Designing a minibinder against YceD

The target was the large ribosomal RNA subunit accumulation protein YceD from Cellvibrionaceae, possibly a single domain of it.

Target sequence: MSSTPANPRLPRMIDVRKFAQQGIHLAGDVPVSGMERLAAESLNSDQATVAAVLEFGVDEERHRLIRGTADCSVQVTCQRCLEPVEVALHADINLAIVWDEEKAKQLVKSLDPLIVGEGPADLYAIIEDELLLELPIASYHDHDCIAQTSFGEEVEDTGAKSSNPFQVLEQLKGSPKS

Starting binder sequence: ERRLLDEFEEEFEEFERRYIEFREEYRQMRGEDGGPDRIRFKREFREFFREYREFLRFYRRFRRRFRQ

Backbone model:
């Protein structure tokens, strides 16, 4: 029956067109450590995994598609206090496989092109691209997470834009430590 | 050092402005079947994000030195 709940690891190099022609279903994990760009943004890349569920197929108009979801939780640096904060990422994947940029330009607007040339494609990079689109440019804890009080009026009760990194940098640059 | 601080502030303001523009375009892509240039958008956003993250790594390493 159920032996172990461990999810299979998704293959890295695949033939996306062949998978679409075959109607392949993939569900499993990708280690964040195998995704160089996402790993570089993560404090816990050795421990984090992406759970992906992907359907490869051909629609009625004969587009080769990759559809599904990818989810992960990663620890990133809080922009306010520089301590870890957890960010949940969810990507809805809906890609139409095309040969080149000219073909991508010819797709109807509702389809999101994925350019793949000859040979196998890097599925990890494909998923990583979609997740990076969802990664916030700056992440913050839900609470006031720094003991240092505001340095000026930008942090008064108004809840102004979080420009604290430069305010803190200004304070740090004034230090004679160097 | 004041010059370095001014440079960080200028760079951050520029990244914030560019991010706001990308975020608006991204929202349009998801809500209204945006323009035909999703490939161009993704390429430009990926490059922007790479540049911003490099800047942030510099900045955060600098800040941590003063937090000791």
């Amino acid at each position: 029956m159920s032996s172990t709940p461990a999810n299979p690891r998704l293959p890295r190099m695949i033939d996306v067109r062949k998978f679409a022609q075959q109607g392949i279903h993939l569900a499993g994990d990708v280690p964040v450590s195998g995704m160089e760009r996402l790993a570089a943004e993560s404090l816990n890349s050795d421990q984090a995994t992406v759970a992906a569920v992907l359907e490869f197929g051909v629609d009625e108009e004969r587009h080769r598609l990759i559809r599904g979801t990818a989810d992960c939780s990663v620890q990133v640096t809080c922009q306010r206090c520089l301590e870890p904060v957890e960010v949940a990422l969810h990507a809805d994947i809906n890609l139409a496989i095309v040969w080149d940029e000219e073909k991508a330009k010819q797709l109807v607007k509702s389809l999101d092109p994925l350019i793949v040339g000859e040979g196998p494609a890097d599925l990890y990079a494909i998923i990583e691209d979609e997740l990076l689109l969802e990664l916030p440019i700056a992440s913050y804890h839900d609470h006031d997470c720094i003991a240092q009080t505001s340095f000026g009026e930008e942090v008064e009760d108004t809840g102004a834009k979080s420009s604290n990194p430069f305010q803190v940098l200004e304070q740090l640059k004034g230090s004679p430590k160097s | 050092e004041r010059r370095l601080l001014d440079e960080f502030e200028e760079e951050f303001e520029e990244f914030e402005r560019r991010y706001i523009e990308f975020r608006e375009e991204y929202r349009q892509m998801r809500g209204e079947d945006g323009g035909p240039d999703r490939i161009r958008f993704k390429r430009e956003f990926r490059e922007f994000f790479r540049e911003y993250r490099e800047f942030l790594r510099f900045y955060r390493r600098f800040r941590r030195r003063f937090r000791q």

All structures and effects on binding described here were computed, and none was measured.

1. With threonine in place of Ile39, in its second helix, the binder was expected to bind less tightly than the starting design. The change made a greasy side chain smaller and more polar. Neither version had a reliable placement on the target, so contacts could not explain the result, and the starting design remained the incumbent.

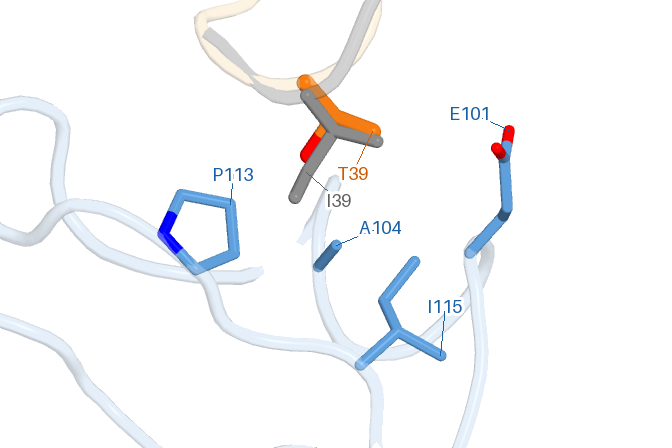
Threonine in place of the binder's Ile39, with the old side chain gray, the new one orange, and target residues Glu101, Ala104, Pro113 and Ile115 blue. In every panel, a dashed line is a polar contact in that particular model; a bond that most other predictions lack is treated as absent in the text.

2. Tyrosine in place of Arg53, also in the second helix, gave a worse predicted binder. A flexible, positive side chain became a neutral aromatic ring, but there was still no trustworthy complex to interpret. The change was dropped.

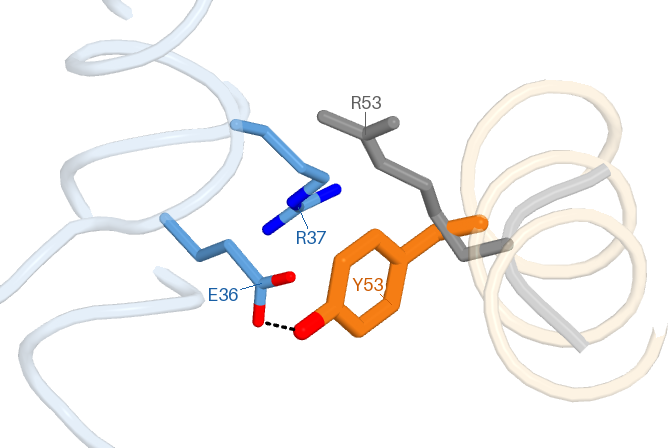
Tyrosine in place of Arg53, with the old binder laid onto the new pose, shown with target Glu36 and Arg37.

3. For phenylalanine in place of Tyr59, predicted affinity was compromised. This removed only a hydroxyl from the second helix. With both poses uncertain, no particular interaction could be blamed, and Tyr59 stayed.

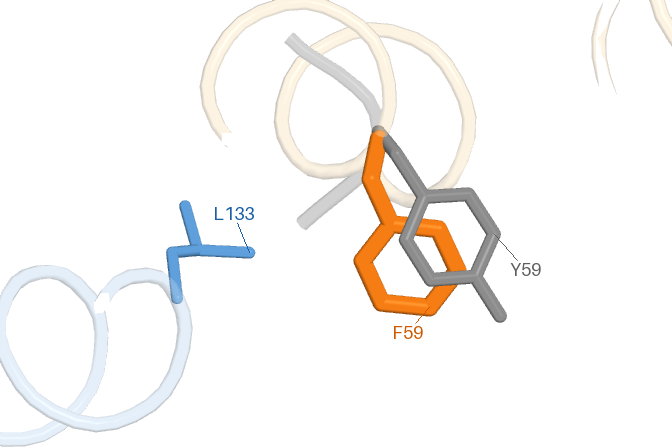
Phenylalanine in place of Tyr59, with the old binder laid onto the new pose, shown with target Leu133.

4. With tyrosine in place of Leu5, lysine in place of Arg30 and methionine in place of Arg53, the complex was predicted to be tighter than the incumbent's. A credible pose now emerged. In the binder's first helix, Tyr5 rested against the target's Phe151, a pairing of aromatic rings, while Lys30 found no lasting partner. Met53, in the second helix, lay against the target's Glu41. Its flexible chain may have fitted better than the tyrosine tried earlier, but no single change could be credited. All three were carried forward.

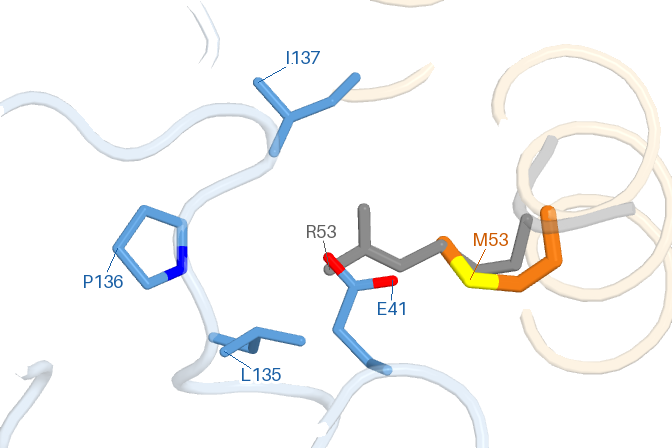
Methionine in place of Arg53, shown with target Glu41, Leu135, Pro136 and Ile137.

5. Given tryptophan in place of Arg38, early in the second helix, the variant was expected to surpass the incumbent. Arg38 had hydrogen-bonded to the backbone of the target's Lys109 and Leu111 and leaned on Asp112 and Pro113. Trp38 gave up the hydrogen bonds but kept the packing, and its broad ring plausibly suited the proline. The pose also shifted: the binder's Tyr26 gained a hydrogen bond to target Glu134, and Lys30 gained one to the backbone of Asp92, while Pro36 left target Lys105. The benefit may therefore have been spread out. Trp38 was kept.

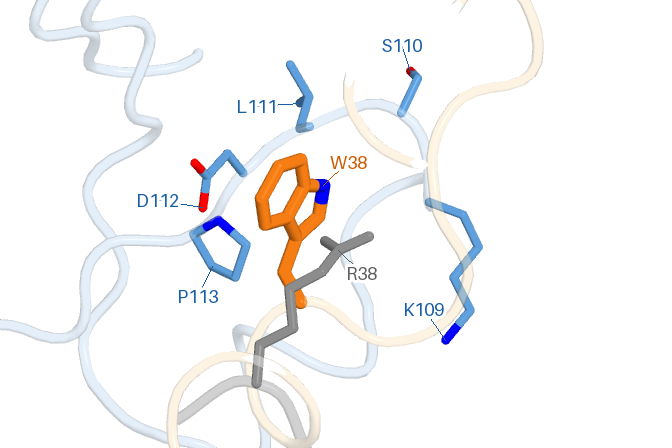
Tryptophan in place of Arg38, shown with the target stretch from Lys109 to Pro113.

6. With lysine in place of Tyr5 and methionine in place of Phe8, predicted binding got far worse. The variant had no dependable pose, although neither original residue had steadily touched the target in the incumbent, so contacts did not explain the loss. These first-helix rings may have supported the binder's own fold. Both were retained.

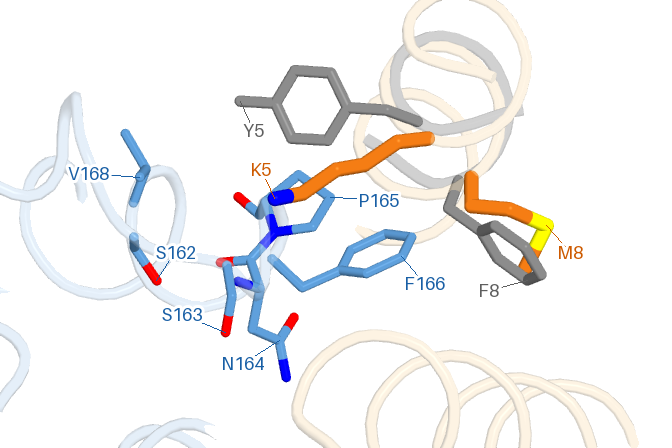
Lysine in place of Tyr5 and methionine in place of Phe8, laid onto the earlier design's pose, shown with target Ser162 to Phe166 and Val168.

7. With leucine in place of Tyr19 and asparagine in place of Phe49, the binder was expected to bind far less tightly. From the first helix, Tyr19 had hydrogen-bonded to the backbone of the target's Leu135 and packed against Pro136 and Ile137. From the second, Phe49 had covered Leu132 and Leu135. Leucine has no side-chain hydroxyl, and asparagine is small and polar, so either change could have undermined the hold on this hydrophobic patch. No reliable pose survived, and both changes were discarded.

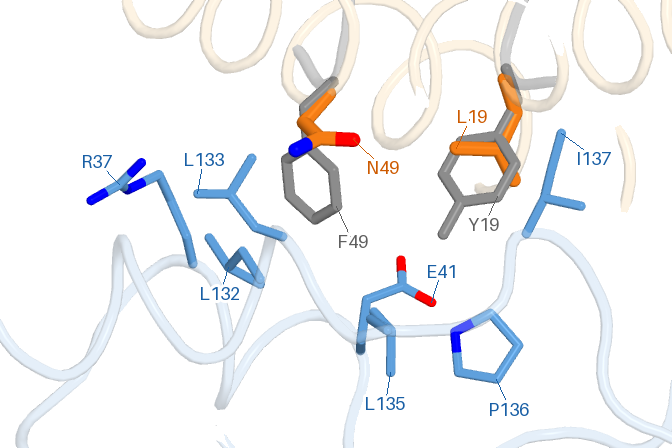
Leucine in place of Tyr19 and asparagine in place of Phe49, laid onto the earlier design's pose, shown with target residues including Leu132, Leu135, Pro136 and Ile137.

8. Arginine in place of Lys42 together with leucine in place of Phe66, both in the second helix, gave a better predicted binder. Arg42 kept the lysine's salt bridges with the target's Asp112 and Glu130, and its broad charged tip may have spanned them more easily. Leu66 preserved a backbone hydrogen bond to target Ser150, added backbone-to-backbone bonding with it, and packed against Phe151. The binder's Tyr26 meanwhile lost its hydrogen bond to Glu134. The two contributions could not be separated, and both changes joined the incumbent.

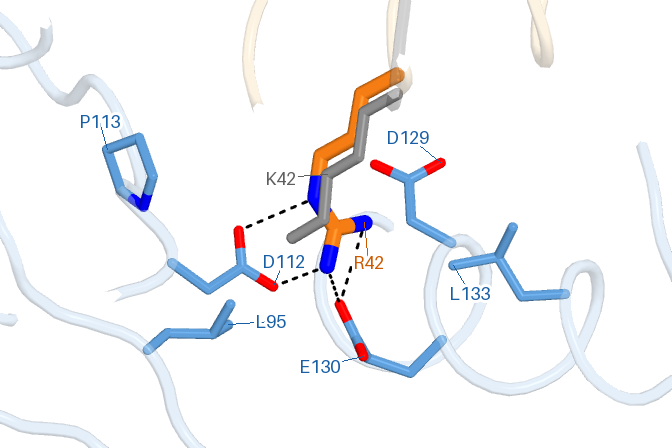
Arginine in place of Lys42, shown with target residues including Asp112, Asp129, Glu130 and Leu133.

9. For arginine in place of Tyr26, in the first helix, predicted affinity was improved. Tyrosine had been packing against the target's Leu133. Arginine did the same and added a salt bridge with Glu134, probably because its hydrocarbon stem and positive tip matched a leucine beside an acid. As the pose adjusted, the binder's Phe48 reached target Ile137, and Arg60 hydrogen-bonded to the backbone of Thr77. Arg26 was carried forward.

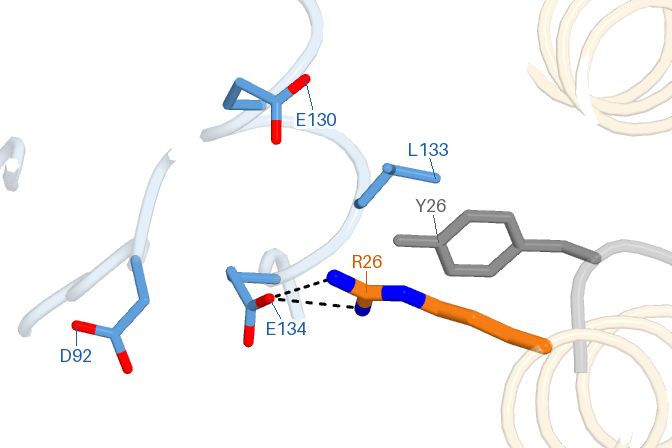
Arginine in place of Tyr26, shown with target Asp92, Glu130, Leu133 and Glu134.

10. With aspartate in place of Glu7, the modelled complex was likely no tighter or looser than the incumbent's. This first-helix position had no persistent target contact with either acid, so shortening it presumably mattered little. A shift in pose brought the binder's Leu66 against target Thr149, without evident benefit. Glu7 stayed.

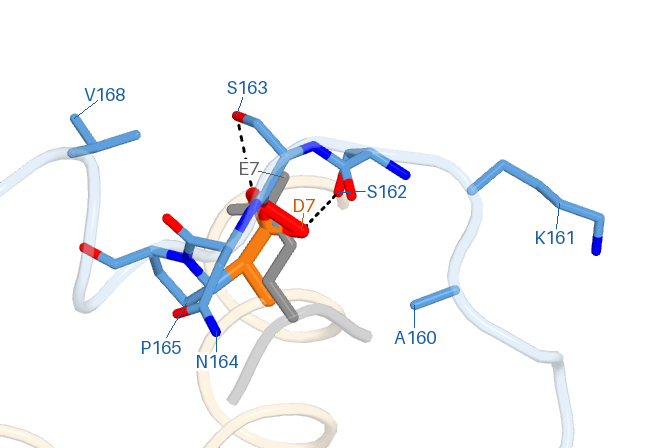
Aspartate in place of Glu7, shown with target Ala160 to Pro165 and Val168.

11. Given tyrosine in place of Arg42, the variant was expected to fall far short of the incumbent. A neutral ring could not reproduce the salt bridges to the target's Asp112 and Glu130, and the binder no longer docked convincingly. Lysine and arginine had both made those bridges, which suggested that positive charge was the key requirement. Arg42 was retained.

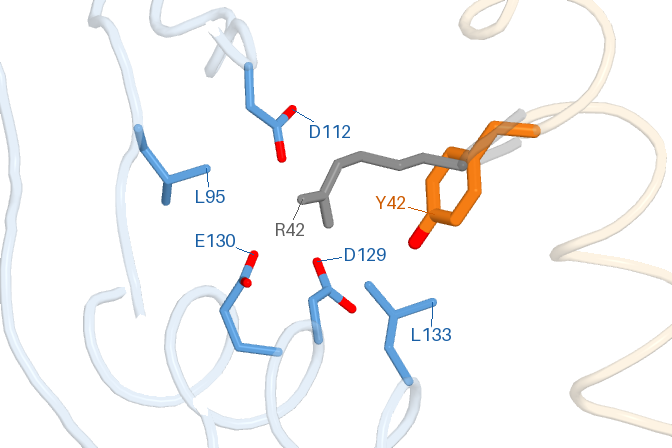
Tyrosine in place of Arg42, laid onto the earlier design's pose, shown with target residues including Asp112, Asp129 and Glu130.

12. With valine in place of Phe45, in the second helix, predicted binding got far worse. The phenylalanine had lain across Leu132 and Leu133 on a target helix, and without it the pose became unreliable. Valine is hydrophobic too, but it was probably too short to cover these leucines, and its branched shape is less favorable in a helix. Phe45 stayed.

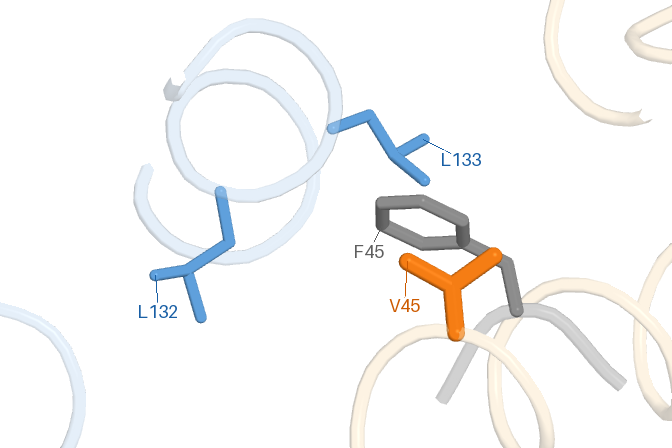
Valine in place of Phe45, shown with target Leu132 and Leu133.

13. With tyrosine in place of Phe49 and methionine in place of Arg60, the binder was expected to bind less tightly. Tyr49 still touched the target's Leu132, but it left Leu135 to pack against and hydrogen-bond with Glu41. Further along the second helix, Arg60 had formed a salt bridge with Glu41, packed on Thr77, and hydrogen-bonded to Gln79 and the Thr77 backbone. Met60 merely rested on Gln79. The pose moved, separating the binder's Phe12 from Gln79 and Phe48 from Ile137. Losing the arginine's polar network was a plausible cause, though the tyrosine could have contributed. Neither change was kept.

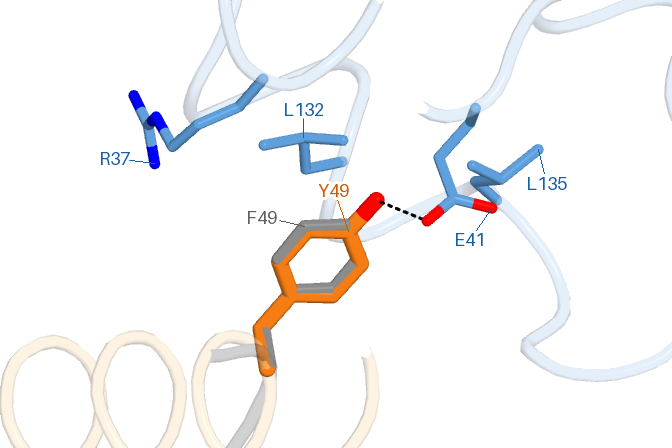
Tyrosine in place of Phe49, with the old binder laid onto the new pose, shown with target Arg37, Glu41, Leu132 and Leu135.

14. Glycine in place of Asp33 together with leucine in place of Arg63 gave a better predicted binder. Asp33, in the loop between the helices, had lacked a steady partner, and Gly33 only grazed the target's Lys109 and Ser110. In the shifted pose, however, Gly34 and Gly35 formed backbone-to-backbone hydrogen bonds with Lys109, and Gly35 also with Leu111, perhaps because the loop could bend more freely. In the second helix, Leu63 gave up the arginine's hydrogen bonds to the backbone of target Gln79 and Arg80 but kept its packing on Leu82, a natural hydrophobic match. The binder also lost contacts from Ile39 to Glu101, Leu66 to Phe151 and Arg67 to Glu83. Both changes were kept, with their separate effects unknown.

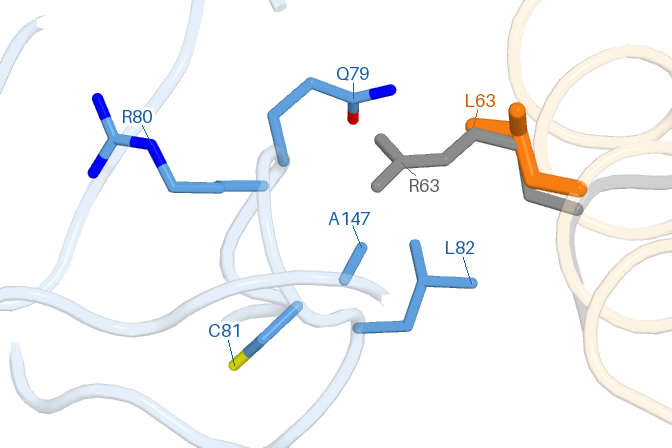
Leucine in place of Arg63, shown with target Gln79, Arg80, Cys81, Leu82 and Ala147.

15. For valine in place of Ile39, predicted affinity was essentially unaltered. Valine preserved the packing against the target's Pro113 and Ile115 and, with a shift in pose, also touched Glu101. Either branched hydrophobic residue apparently sufficed. That agreed with the poorer showing of polar threonine, although that step had lacked a reliable pose. Ile39 stayed.

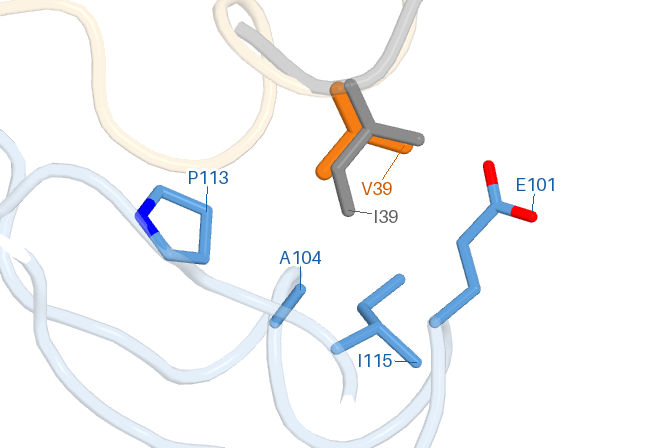
Valine in place of Ile39, shown with target Glu101, Ala104, Pro113 and Ile115.

The best design overall came from step 14. It carried Tyr5, Arg26, Lys30, Gly33, Trp38, Arg42, Met53, Leu63 and Leu66, had a confidently modelled interface, and was predicted to bind far better than the starting design.

Final binder sequence: ERRLYDEFEEEFEEFERRYIEFREERRQMKGEGGGPDWIRFRREFREFFREYMEFLRFYRRFLRRLRQ

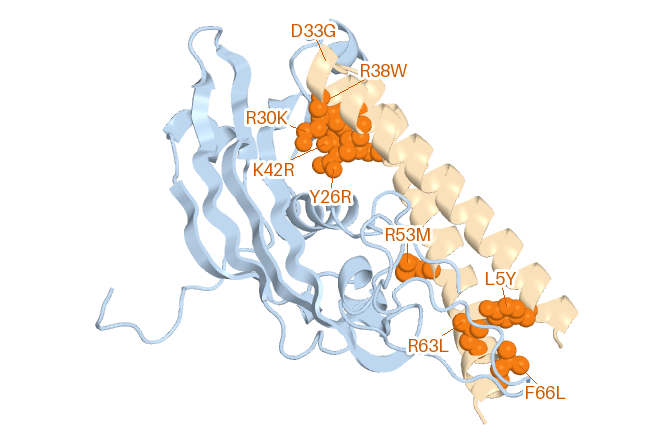
The whole final complex, with the target pale blue, the binder pale orange, and side chains that differ from the start as orange spheres.

The predictions favored aromatic cover for the target's hydrophobic stretch from Leu132 to Ile137. The binder supplied this through Phe41, Phe45, Phe48 and Phe49, with Tyr19 and Tyr52 also hydrogen-bonding to the target backbone. Phe45 had the clearest individual support. Around this patch, they favored positive side chains facing target acids: Arg42 at Asp112 and Glu130, Arg26 at Glu134 and, less certainly, Arg60 at Glu41.

Further out, the favored design set Trp38 against the target's Pro113, a branched hydrophobic residue at position 39 against Pro113 and Ile115, and Leu63 against Leu82. Its glycine-rich loop paired with the backbone of target Lys109 and Leu111.

The predictions argued against shrinking Phe45 or removing the charge at position 42. From paired changes, they also cautioned against making position 49 more polar, replacing Tyr19 or Arg60 with purely hydrophobic residues, or stripping the rings from positions 5 and 8, even when those showed no steady contact with the target.